# Side-chain swaps in a minibinder against an Arabidopsis germin-like protein

The surface that the binder covers on germin-like protein subfamily 1 member 7, from Arabidopsis thaliana, combines a patch of strands, the loops around it and neighboring helical segments. The binder is a 64-residue minibinder with three helices.

Target sequence: YDPSPLQDFCVAVDDASGVFVNGKFCKDPKYVKAEDFFTSGLNIAGNTINRVGSNVTNVNVDKIPGLNTLGVSLVRIDFAPGGQNPPHTHPRATEILVVVEGTLLVGFVTSNQDNNRLFSKVLYPGDVFVFPIGMIHFQVNVGRTNAVAFAGLGSQNPGTITIADAVFGSKPSIMPEILAKAFQLDVNVVKYLEARFSSNYDRHY

Starting binder sequence: SSFEEEFEEFAREAIRMIESGDPDAEKGRELFIRLIDIVDPGDEERLLRAASIYIAFSMIASAQ

All structures and binding outcomes here are computed predictions, with no affinity measurement behind them. Each mutant is made from, and compared with, the best design so far, called the parent sequence.

## The binder's helices and tail

The first mutant changes glutamate 8 to glutamine and glutamine 64 to serine, and its predicted binding is on par with that of the parent sequence. The swaps remove a charge from binder helix 1 and shorten the last side chain of the tail. Neither design can be placed reliably on the target, so no contacts can be compared, and the starting design stays.

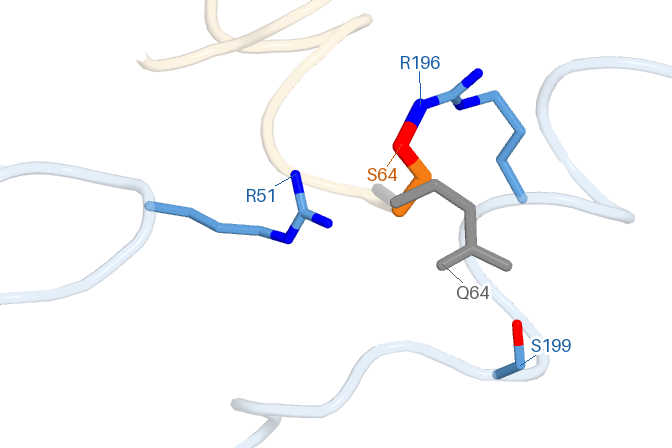
Glutamine 64 to serine is shown with target Arg51, Arg196 and Ser199, with the old side chain in gray, the new one in orange and target residues in blue. In every panel, a dashed line is a polar contact in that particular model; the text follows the consensus of the predictions, so the two can differ.

With isoleucine 55 to serine and alanine 63 to tyrosine, modeled binding is judged worse. Binder helix 3 loses a hydrophobic side chain and gains a bulky ring near its end. The binding geometry remains uncertain, and neither swap can be singled out.

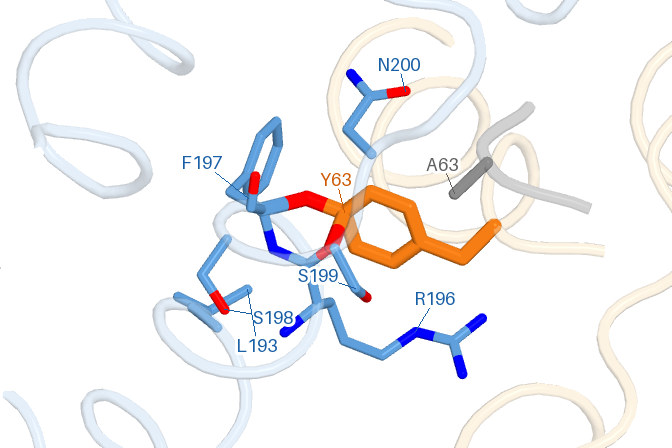
Alanine 63 to tyrosine is shown with target Leu193, Arg196 and Phe197, the old binder overlaid on the new pose.

On changing alanine 25 to tryptophan and leucine 47 to tryptophan, predicted binding goes down. Such large rings may be hard to accommodate in binder helices 2 and 3, but there are no dependable contacts to test that idea.

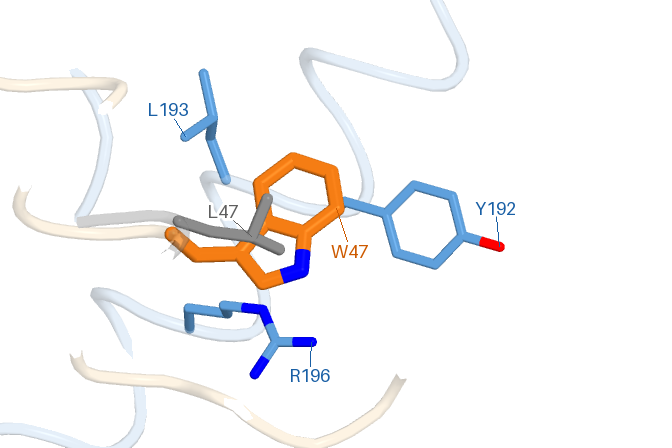
Leucine 47 to tryptophan is shown with target Tyr192, Leu193 and Arg196, the old binder overlaid on the new pose.

Arginine 29 to glutamate with alanine 63 to aspartate amounts to a predicted loss for binding. Both swaps, in binder helices 2 and 3 respectively, make the binder more negative. Without a settled placement, it is unclear whether charge is the cause.

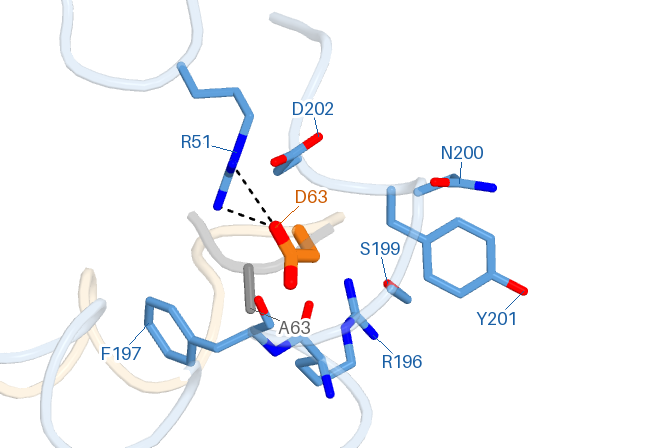
Alanine 63 to aspartate is shown with target Arg51, Arg196, Phe197 and Asp202.

Modeling suggests that aspartate 37 to tryptophan with glutamine 64 to glutamate does not change binding. Binder helix 2 trades an acid for a ring while the tail gains an acid, and the complex is still poorly defined.

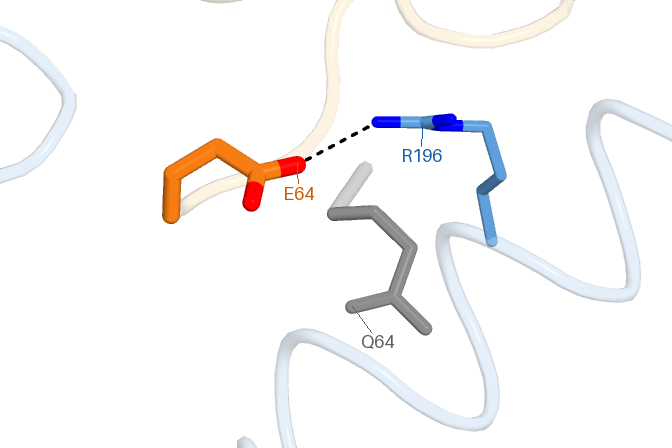
Glutamine 64 to glutamate is shown with target Arg196, the old binder overlaid on the new pose.

For the mutant carrying serine 62 to leucine, computed association is level with that of the parent sequence. Extra hydrophobic bulk near the end of binder helix 3 does not give the binder a definite position. The starting design remains the parent sequence.

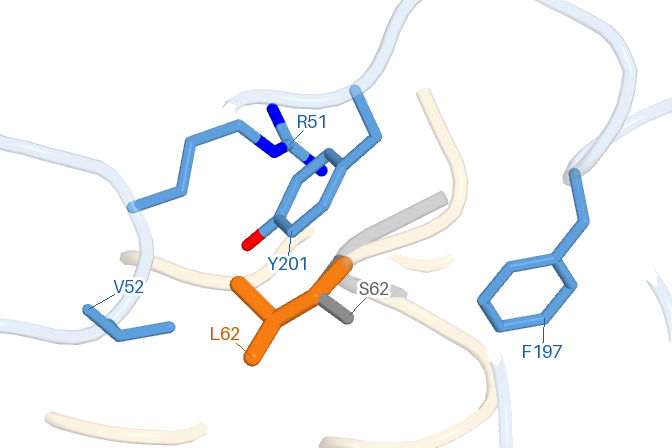
Serine 62 to leucine is shown with target Arg51, Val52, Phe197 and Tyr201.

## The target's loops and adjoining surfaces

The next mutant changes glutamate 26 to phenylalanine and aspartate 37 to serine, and its predicted binding is stronger than that of the parent sequence. The binder now has a credible position on the target. Binder Phe26 rests against target Asn50, Arg51 and Tyr205, and the backbone of binder Ser37 hydrogen-bonds to target Arg144.

An aromatic ring can lie along flat amide and guanidinium groups, which may explain why phenylalanine suits this polar loop. Removing two acids from helix 2 may also make that face less costly to bury. The swaps share the credit, and both are carried forward.

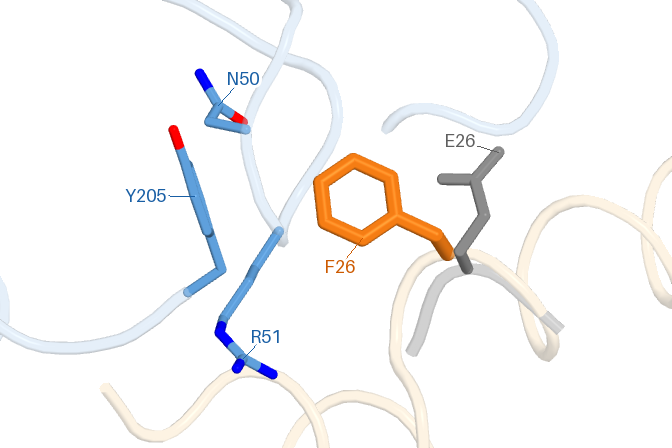
Glutamate 26 to phenylalanine is shown with target Asn50, Arg51 and Tyr205.

With isoleucine 33 to valine and serine 58 to glutamine, modeled binding is judged equivalent. In helix 2, binder Ile33 touches target Pro81 and Gly82, whereas the shorter valine reaches only Pro81. In helix 3, binder Ser58 hydrogen-bonds to target Gln84, while glutamine leans on that residue and bonds to the backbone of target Arg51. Gains and losses appear to balance, and neither swap is kept.

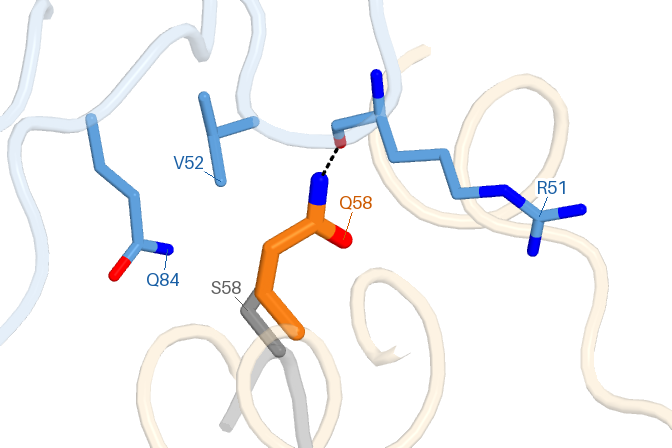
Serine 58 to glutamine is shown with target Arg51, Val52 and Gln84.

On changing aspartate 22 to glutamate, predicted binding stays put. Binder Asp22, in the loop before helix 2, forms a salt bridge with target Arg196, while the longer glutamate finds no lasting partner. The bridge probably contributes little, as is common for charge pairs exposed to water, although new contacts elsewhere could offset its loss. Aspartate is retained.

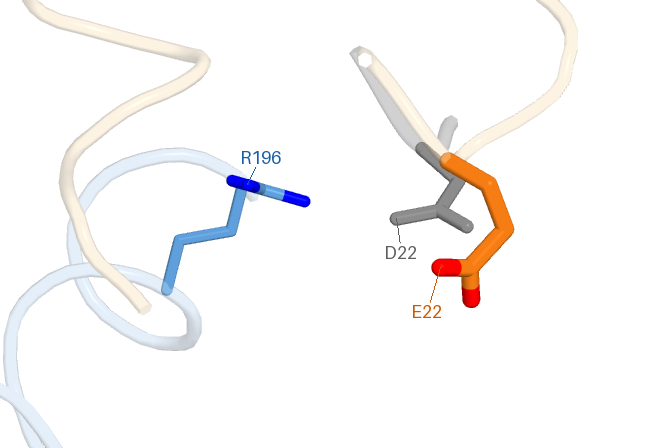
Aspartate 22 to glutamate is shown with target Arg196.

## Around target Arg51 and Arg196

Serine 62 to leucine, now made in the parent sequence carrying Phe26 and Ser37, is a predicted gain for binding. Binder Ser62 only grazes target Arg51 and Val52. Leucine nestles against both, and its backbone hydrogen-bonds to Arg51. Its branched side chain plausibly fills space beside the valine and the arginine's hydrocarbon stem. Binder Gln64 also picks up contacts with target Arg51 and Arg196.

The swap is carried forward. It made no predicted difference in the starting design, which suggests that it helps only once the rest of the binder is seated.

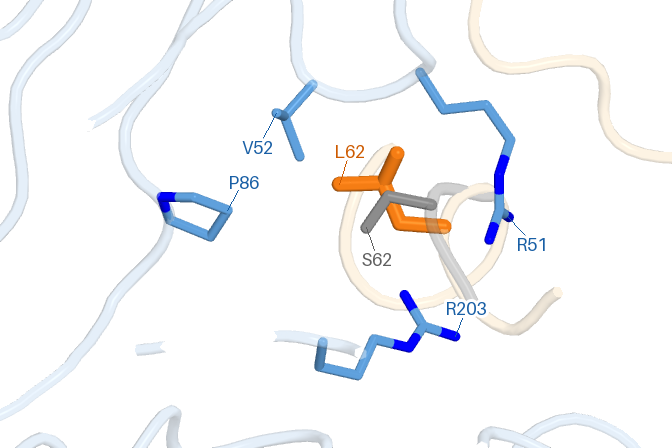
Serine 62 to leucine is shown with target Arg51, Val52, Pro86 and Arg203.

Modeling suggests that isoleucine 33 to valine with glutamine 64 to asparagine greatly loosens binding. In the parent sequence, binder Ile33 covers target Pro81 and Gly82, while binder Gln64 lies against target Arg196 and bonds through its backbone to target Arg51. With each side chain a carbon shorter, the binder no longer has a reliable placement. Valine was tolerated earlier in a different background, and the contacts do not explain so large a drop. Both swaps are discarded.

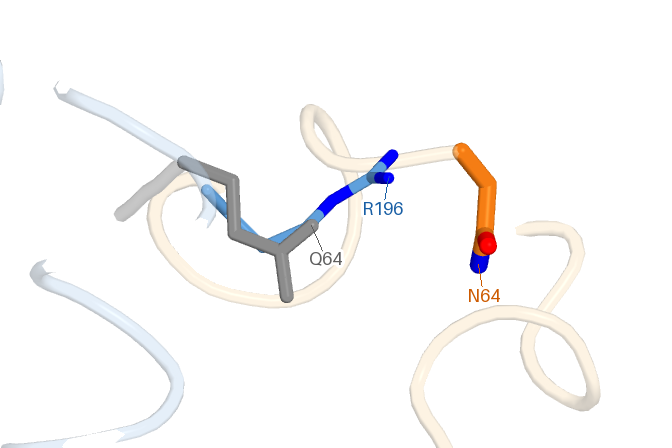
Glutamine 64 to asparagine is shown with target Arg196, the old binder overlaid on the new pose.

For the mutant carrying proline 23 to glutamine, computed association is disfavored relative to the parent sequence. Binder Pro23 sits against target Arg196. Glutamine keeps that contact and adds a hydrogen bond to target Tyr192, but the backbone bond of binder Leu62 moves from target Arg51 to Asn200. The stiffness that proline gives the loop before helix 2 may be worth more than an extra polar contact. Proline stays.

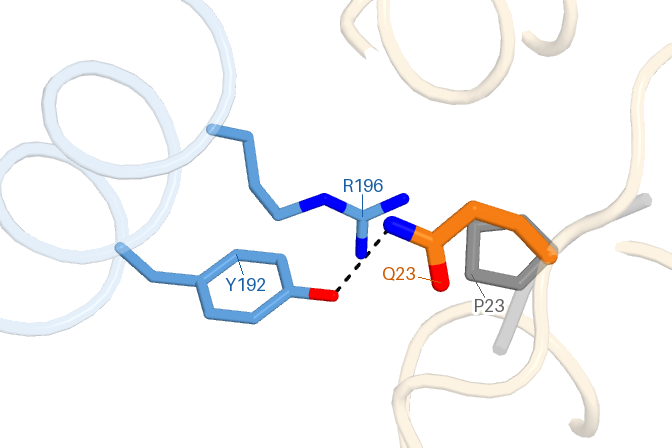
Proline 23 to glutamine is shown with target Tyr192 and Arg196.

## The target's strands and the binder's tail

The next mutant changes isoleucine 55 to methionine and glutamine 64 to serine, and its predicted binding is slightly stronger than that of the parent sequence. Binder Met55 occupies the same hydrophobic patch as isoleucine, formed by target Pro87, Phe138 and Val140. Binder Ser64 hydrogen-bonds to target Arg196, replacing glutamine's packing there and its backbone bond to target Arg51. Binder Met59 also regains a contact with target Ala164.

Flexible methionine may fit the patch more closely, or the new hydrogen bond may help. The small gain cannot be assigned to either swap, and both are carried forward.

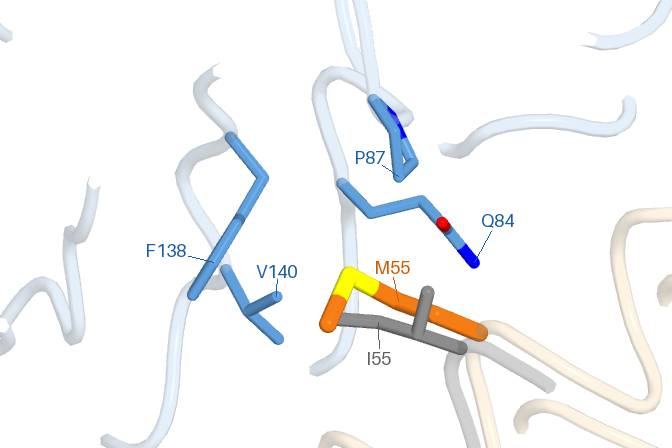
Isoleucine 55 to methionine is shown with target Gln84, Pro87, Phe138 and Val140.

Tyrosine 54 to threonine with serine 64 to glutamate is a large predicted loss for binding. In helix 3, binder Tyr54 spans target Gly82, Gln84 and Val140 and hydrogen-bonds to the Gly82 backbone. Threonine offers only a backbone bond to Gln84. Binder Glu64 gives up the hydrogen bond to target Arg196, though it still touches that residue and forms a salt bridge with target Arg51.

Elsewhere, binder Phe26 parts from target Arg51, and binder Glu44 loses its salt bridge with target Lys121. Removing the ring, which can lie close over a glycine, is the likelier cause, but the swaps are not tested separately. Neither is kept.

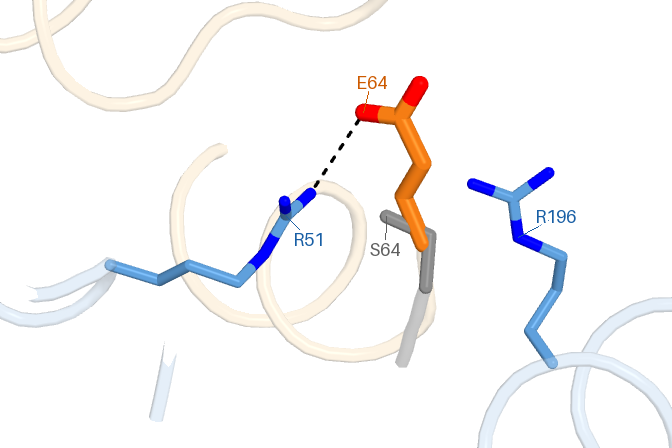
Serine 64 to glutamate is shown with target Arg51 and Arg196.

On changing isoleucine 33 to threonine and serine 64 to asparagine, predicted binding holds steady. Binder Thr33, like valine earlier, keeps target Pro81 but loses Gly82. Binder Asn64 trades the hydrogen bond to target Arg196 for packing against it and a backbone bond to target Arg51. A smaller residue 33 is thus tolerated alongside Asn64 here, so the earlier collapse probably depends on its particular sequence context. The parent sequence is unchanged.

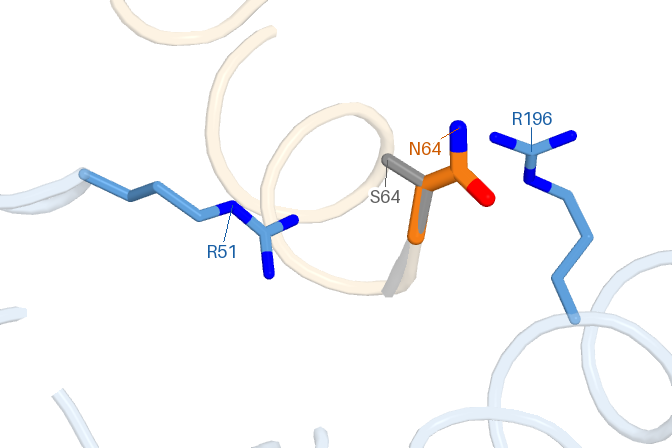
Serine 64 to asparagine is shown with target Arg51 and Arg196.

## The whole interface

The best design carries glutamate 26 to phenylalanine, aspartate 37 to serine, isoleucine 55 to methionine, serine 62 to leucine and glutamine 64 to serine. Its predicted binding is far better than that of the starting design, and its interface is modeled with moderate confidence.

Final binder sequence: SSFEEEFEEFAREAIRMIESGDPDAFKGRELFIRLISIVDPGDEERLLRAASIYMAFSMIALAS

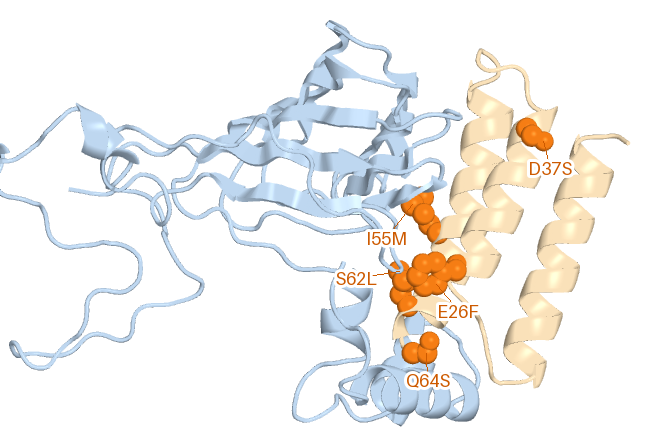
The whole final complex is shown with the target in pale blue, the binder in pale orange and the side chains that differ from the start as orange spheres.

The predictions favor a binder that lays helices 2 and 3 across the target's strands and meets the target's Asn50 to Val52 loop with nonpolar side chains. On the binder, that means an aromatic ring at position 26, tested only together with serine at 37, and leucine at 62 once that pair is present. Over the strands, the favored design keeps tyrosine at 54 against target Gly82 and Gln84, and a hydrophobic residue at 55 against target Pro87, Phe138 and Val140. Beside target Arg196, it has proline at 23 and a small hydrogen-bonding residue at 64, although the evidence for the latter is slight.

Binder positions 22 and 58 appear more permissive, and shortening residue 33 is tolerated in some combinations only. The predictions argue against glutamine at 23 and, on the evidence of paired swaps, against small polar residues at 54 or 55, tryptophans at 25 and 47, and acids at 29 and 63. They also suggest that a new hydrogen bond or salt bridge is a poor trade when it costs existing packing or loop rigidity.